Designing a minibinder against PhoU

The binder covers a helical surface of PhoU, a phosphate-specific transport system accessory protein from Chloroflexota. This patch mixes aliphatic and aromatic side chains with polar and charged ones. Every structure and binding outcome here comes from computation, not experiment.

The target sequence is: MARLRENYHHELSDLQRELLALGRMADEAVRRALWALRQGAVGEAEAIIRGDDIIDTATEELTHHAMRIIATQGPVAGDLREVSSYLQCGGELERIGDYAEGIANLVVRSGGSLSAELPPEIDQMAVEARAMLGQALDALVALDPTINLRLKEHDDTVDDAYERLLVALTAAMQADPAMVVPGTLLLWVGHNLERIADRATNIGEYVEYIVRGQISSRQDDPPAAP

The 85-residue starting binder is: SNLPEYLKELMKLLKEFDSDEDFIKLLLEVIIKIIKFKNMKDFNDEDFDALDEFLDMLDEETDDKDVKNIIKELKEEVKKEREEK

Structure prediction before any mutation:
Amino acid sequence: MARLRENYHHELSDLQRELLALGRMADEAVRRALWALRQGAVGEAEAIIRGDDIIDTATEELTHHAMRIIATQGPVAGDLREVSSYLQCGGELERIGDYAEGIANLVVRSGGSLSAELPPEIDQMAVEARAMLGQALDALVALDPTINLRLKEHDDTVDDAYERLLVALTAAMQADPAMVVPGTLLLWVGHNLERIADRATNIGEYVEYIVRGQISSRQDDPPAAP
Amino acid sequence: SNLPEYLKELMKLLKEFDSDEDFIKLLLEVIIKIIKFKNMKDFNDEDFDALDEFLDMLDEETDDKDVKNIIKELKEEVKKEREEK
């Protein structure tokens, strides 16, 4: 007779490994998109766009695995929080992949021309967003809820850079009508980076939920105490 | 003026790519600032036509009621400015 509790822990460990593999795929997509942006590498951007289905497929496999665990294993409250949070983190990582593809699409649409005059705010946002993603994934491994405060501080840095980017690009568009289209494309790059950072903070919130039974940004009393 | 061509290119980009409500709102704020800087009293019929078409497209792309209200108010301001010419 199989030991239900030990089989569940094995399945949960497998699900976590699948999630971290998905996280590495999302980070690689972001790295490649940013490299293509900096280099004006239209061919690489096109390759990123053609290859995006890998993250979608991995996310679907993760989702099916998580749902099967819930349906067949009957997890207890703490374990259910972990499985459901891994499911939700999979969705966040898929969205991060989509935003990386969004940057690649902007490289293709611009013909690579955005690389010539990248605002320093984009570089700052790019470095911070990738760092936040790495920190969020490390926190998932460690189940470290204290990372959430650090992620929020880094997100503030990204938000501040995004505001400066908006001011700088708006001024450029006002000064030169020819900047309206390229300035909008650069704002869109910044938007995708801000969304990536925001998704990383959501992953941090799910780590907190696994450990503490609630997400700080939606602070209600827990539904039940042990 | 180059405004009609630039707005036409922006419309193509927005139709090709999924955008979220926050980016549409940001783009509206930027366009409002650009329009006020150029002074609508200097717009010709092509400028007004291009702006109206662009705002109609944005209204179609958004489901956000607050964004739709911003678009509606801007369209009314554009109409009044055009009629005063």

The binder meets PhoU through its first two helices and the loop between them. Each design adds mutations to the parent sequence, meaning the best binder so far.

Is the design with E16->V and F17->Y an improvement or a regression over the parent sequence? A large regression in predicted binding. In the parent, E16 on helix 1 forms a salt bridge with target R109, and F17 in the loop lies against target N105, L106, R109 and W188. Valine removes the charge and tyrosine adds a hydroxyl, but the design cannot be placed reliably on PhoU, and either mutation could be responsible.

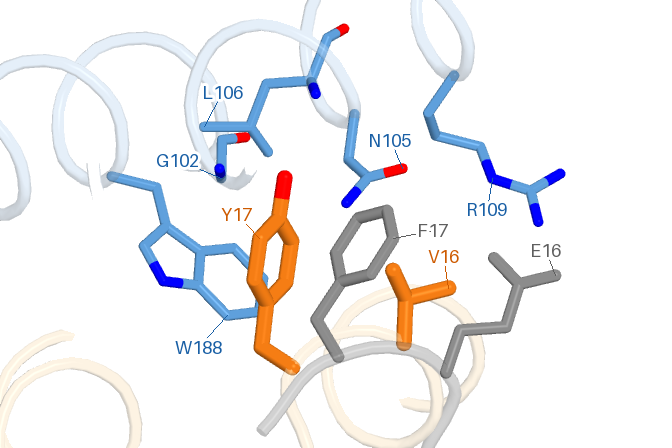
E16->V and F17->Y overlaid on the parent's pose near target N105, L106, R109 and W188, with old side chains gray, new ones orange and target residues blue. Throughout, dashed lines are the polar contacts of just the one model drawn; the description keeps to bonds found in a majority of the models.

Should I prioritize L26->F when choosing which binders to make? No, predicted binding falls. On helix 2, leucine touches target Y162 and L166, whereas phenylalanine meets target L187, W188 and H191. The binder shifts, and its Y6 and L13 lose contacts, suggesting that the ring does not fit the original arrangement.

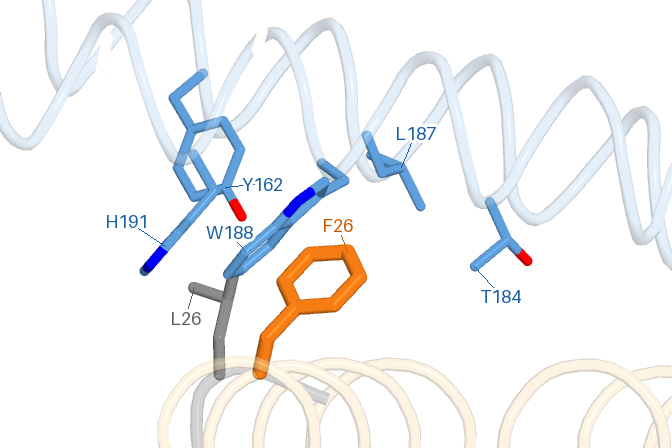
L26->F near target Y162, L187, W188 and H191, with the parent overlaid on the new pose.

Is L13->I likely to strengthen binding? Yes, according to the prediction, and this design becomes the parent sequence. On helix 1, leucine touches target R109 and L185, while isoleucine keeps only L185 in this model. Binder L26 also gains target L187. The differently branched side chain may seat the helices better, though the contacts alone do not show why.

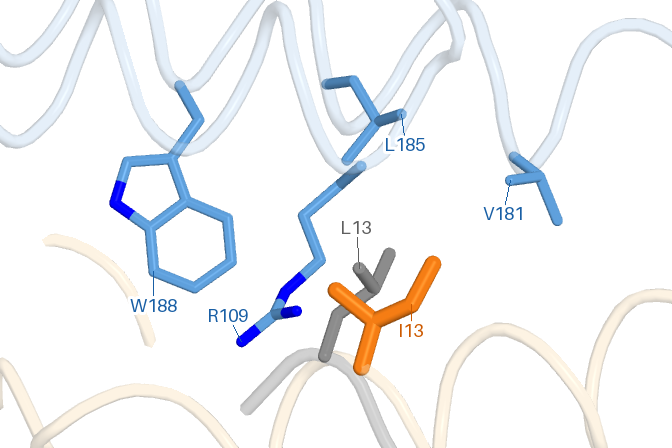
L13->I beside target R109, V181, L185 and W188.

Does combining L10->M with F37->Y improve on the parent or set it back? It sets predicted binding far back. In the parent, L10 on helix 1 rests on target T184, and F37 on helix 2 rests on target Q174. The design yields no dependable bound structure, so the effects of the longer methionine and the added hydroxyl cannot be traced.

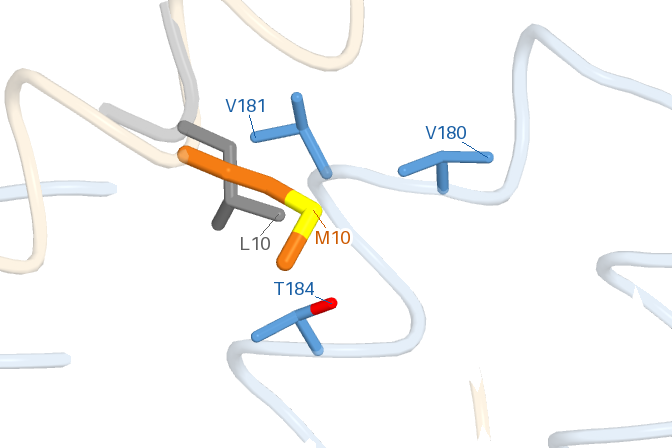
L10->M overlaid on the parent's pose near target V180, V181 and T184.

Does a design with Y6->A and L26->T deserve priority? Yes, predicted binding rises, and both mutations carry forward. On helix 1, tyrosine lies across target P177, A178 and V181, whereas alanine sits against target V180. Threonine gives up leucine's packing with target L166 and L187 and only grazes Y162 and L166, while binder L10 gains target V181. Smaller side chains may let the helices settle more comfortably, but neither mutation can be credited alone.

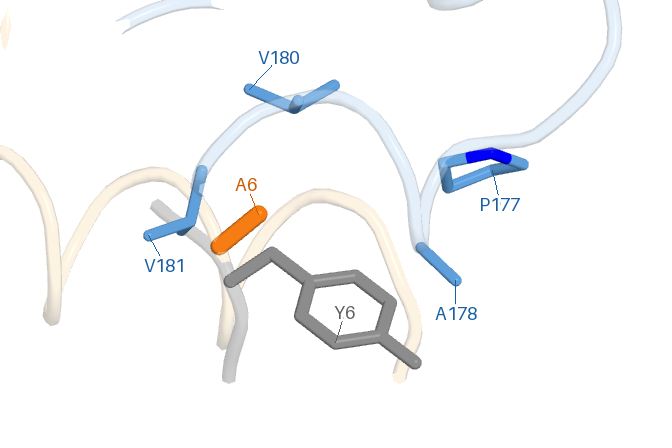
Y6->A beside target P177, A178, V180 and V181.

Would F37->E be expected to strengthen binding? No, it probably weakens it. The phenylalanine ring leans on target Q174, which glutamate hardly reaches. Binder K33 gains a salt bridge to target E163 but loses its backbone hydrogen bond with Q174, and binder V30 leaves target M173. The new charge pair apparently does not repay these losses.

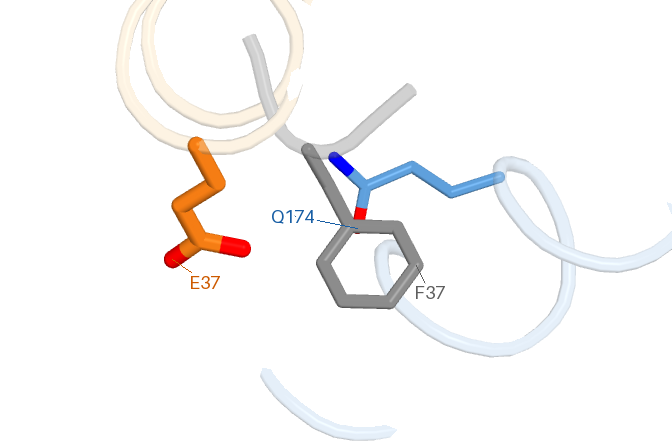
F37->E beside target Q174, with the parent overlaid on the new pose.

Is E16->Q with D22->E an improvement or a regression? Neither; predicted binding is on par, and the parent stays. Glutamine replaces the salt bridge to target R109 with a hydrogen bond, while position 22 on helix 2 only skims target H191 with either acid. A negative charge at binder position 16 therefore seems dispensable.

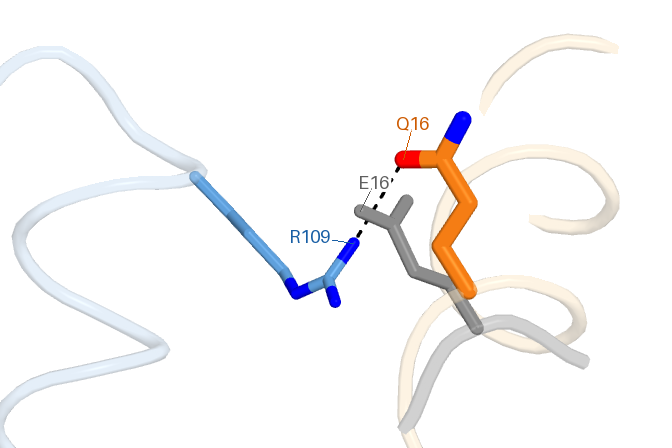
E16->Q beside target R109.

Should I put L14->F ahead of the parent? There is no particular reason to, as computed binding is about the same, and the mutation is not adopted here. Both side chains reach from helix 1 to target W188. Elsewhere, binder V30 trades target M173 for T170, binder I34 gains target Q174 and binder S19 loses W188, changes that may cancel out.

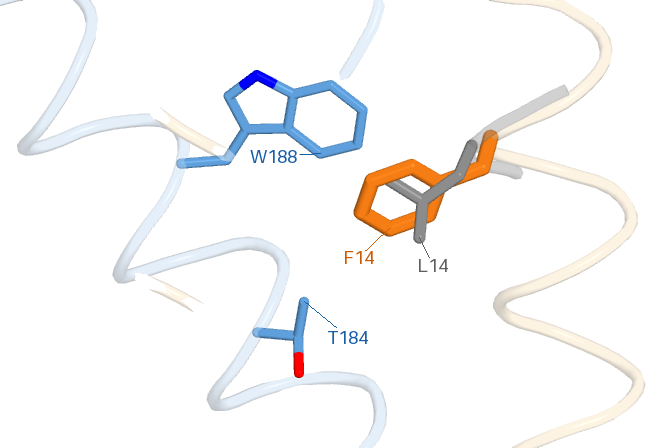
L14->F beside target T184 and W188.

Is A6->W likely to tighten binding? No, it is predicted to weaken it greatly. Tryptophan touches target V180 just as alanine does, but binder L10 moves from target V181 to V180, and binder I13 leaves target R109 and L185, both of which it touches in this parent, for W188. The bulky ring plausibly disturbs the seating of helix 1.

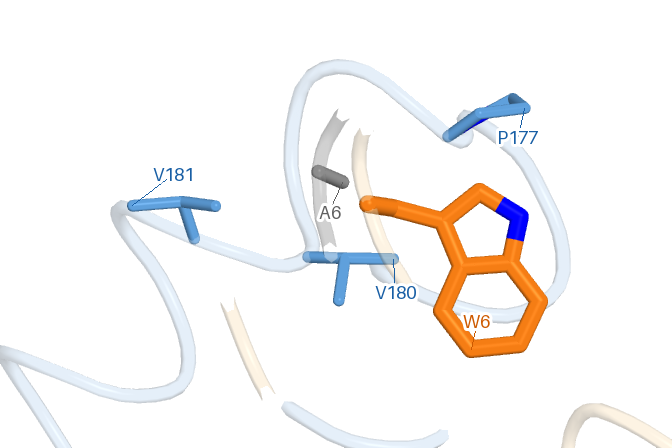
A6->W beside target P177, V180 and V181.

Is L14->F together with F17->M a step forward or back? Forward, in predicted binding, and this design becomes the parent sequence. Position 14 stays on target W188. Methionine keeps the contacts of F17 with target N105 and W188 and exchanges R109 for L106, while binder E16 now also lies against R109. Since L14->F alone is neutral, the gain probably comes from the flexible methionine fitting this spot, by itself or in concert with F14.

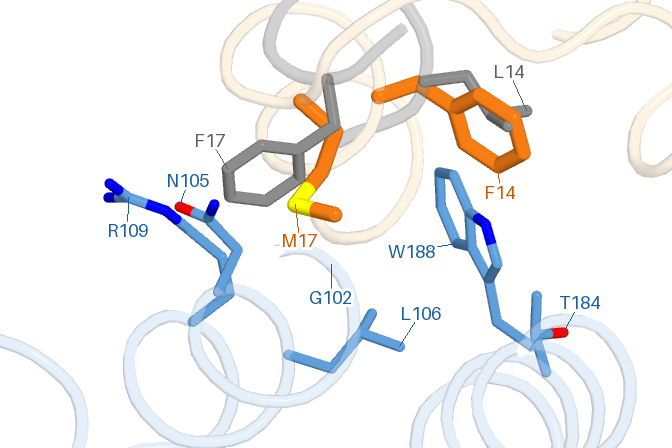
L14->F and F17->M among target N105, L106, R109, T184 and W188.

Is S19->P worth prioritizing? Not especially; modelled binding is essentially unchanged, so serine stays. This loop serine has no consistent partner in the parent, whereas proline's ring meets target W188. Binder F14 gains target T184 as binder L27 loses it, and the added loop contact brings no evident benefit.

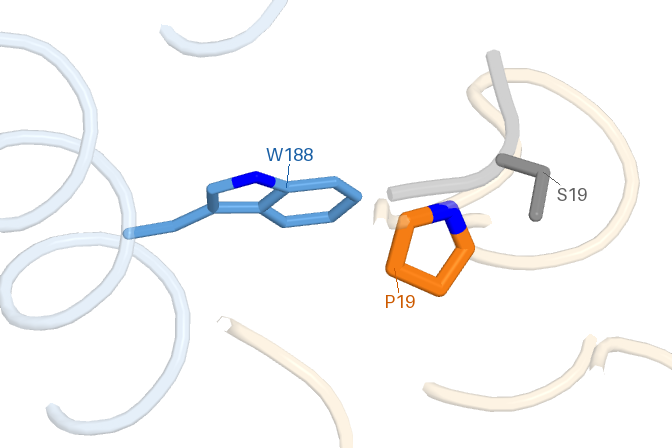
S19->P beside target W188.

Are D22->E and K65->Q likely to strengthen binding? No, they are predicted to be neutral and are left behind. Position 22 still only brushes target H191, and position 65 on helix 4 has no lasting contact before or after. Both seem too peripheral to matter, although binder T26 loses a contact with target L187.

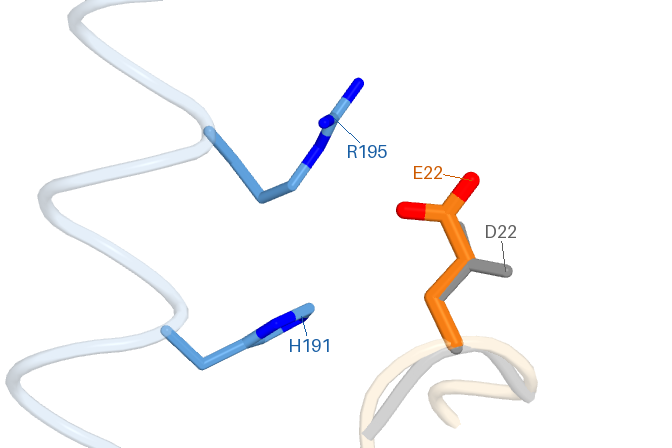
D22->E near target H191 and R195.

Do F14->Y and K38->E make an improvement or a regression? A large regression in computed binding. Tyrosine still lies on target W188, and position 38 on helix 2 goes from no regular contact to grazing target P177. Helix 2 repacks, with binder T26, L27 and I34 losing target L187, T184 and Q174, respectively. A hydroxyl in nonpolar surroundings could be costly, but so could the charge reversal.

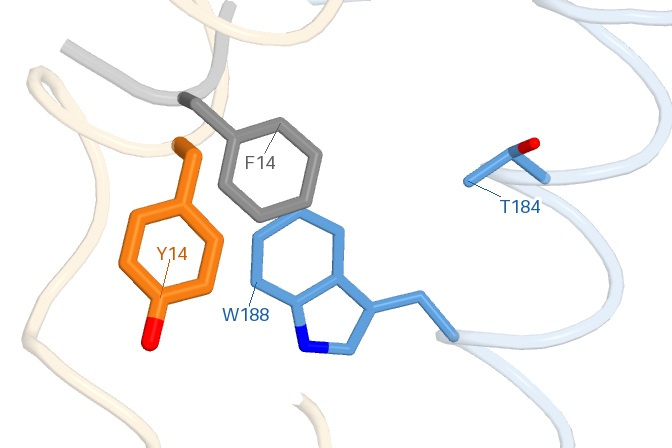
F14->Y beside target T184 and W188.

Should L10->R with T26->H be high on my list? No, predicted binding falls sharply. In the parent, L10 sits against target V181 and T184, and T26 against target L187. No trustworthy placement emerges for the design. A charge and a polar ring may suit these largely nonpolar sites poorly, though their effects are not separated.

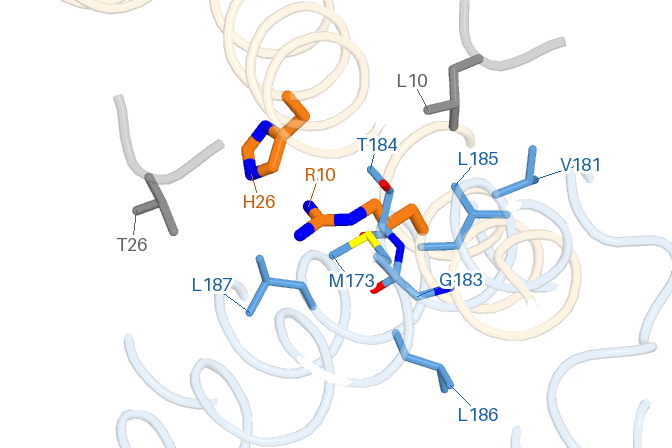
L10->R and T26->H overlaid on the parent's pose near target V181, T184 and L187.

Can N39->P be expected to strengthen binding? No, it is probably neutral, and the parent stands. Neither asparagine nor proline engages the target from this loop after helix 2. Binder T26 loses its contact with target L187, at no apparent cost.

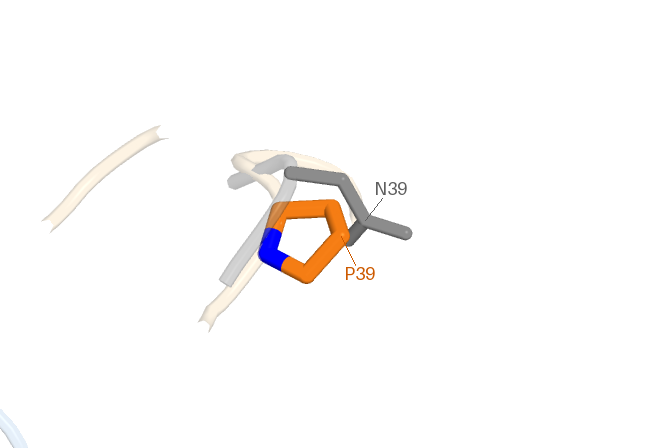
N39->P, with no target residue near enough to be drawn.

Is E16->Y better or worse than the parent sequence? Neither; it is predicted to bind about as well, and glutamate stays. Tyrosine gives up the salt bridge but still lies against target R109, so contact between its ring and the arginine may stand in for the charge pair.

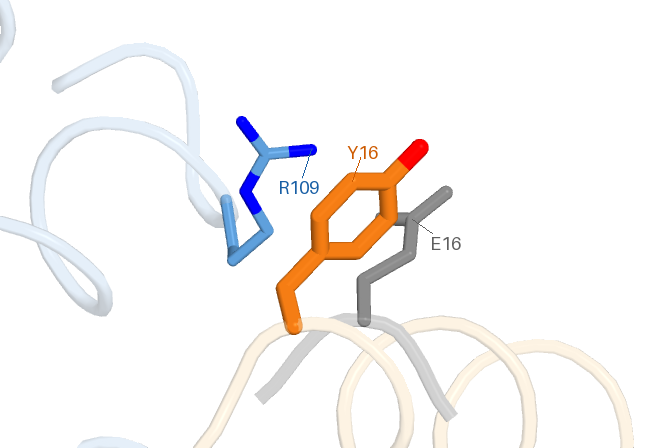
E16->Y beside target R109.

The best design overall carries Y6->A, L13->I, L14->F, F17->M and L26->T. Its interface is modelled with confidence, and its predicted binding is far better than that of the starting binder.

Its sequence is: SNLPEALKELMKIFKEMDSDEDFIKTLLEVIIKIIKFKNMKDFNDEDFDALDEFLDMLDEETDDKDVKNIIKELKEEVKKEREEK

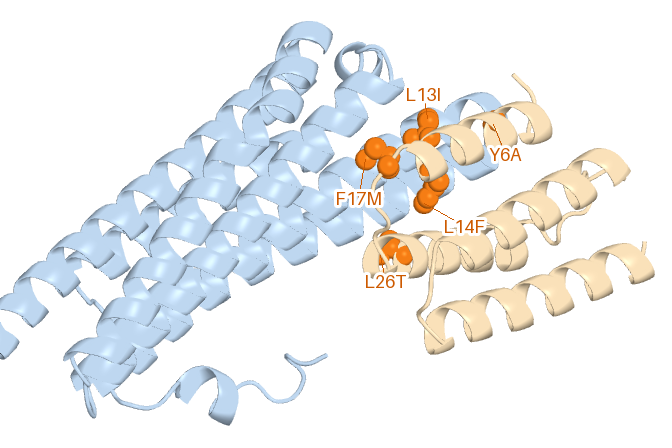
The whole final complex, with the target pale blue, the binder pale orange and side chains that differ from the start as orange spheres.

What does this target want from a binder? The predictions favor a nonpolar cluster around target W188, supplied by binder F14, M17 and F23, alongside aliphatic side chains at positions 10 and 13 that cover target V181, T184 and L185. Isoleucine is preferred to leucine at 13. Binder D20 hydrogen bonds to target H191, and binder L27, V30 and I34 extend the packing, though these positions, like F23, are never varied.

The predictions also favor the small pair of alanine at binder position 6 and threonine at 26, and disfavor tryptophan at 6, phenylalanine at 26 and glutamate at 37. Position 16 accepts glutamate, glutamine or tyrosine, each of which engages target R109. Valine at 16, methionine or arginine at 10, histidine at 26, glutamate at 38 and tyrosine at 14, 17 or 37 call for caution, although each fares badly only as part of a pair. The mutations tried at 19, 22, 39 and 65 leave predicted binding about where it is.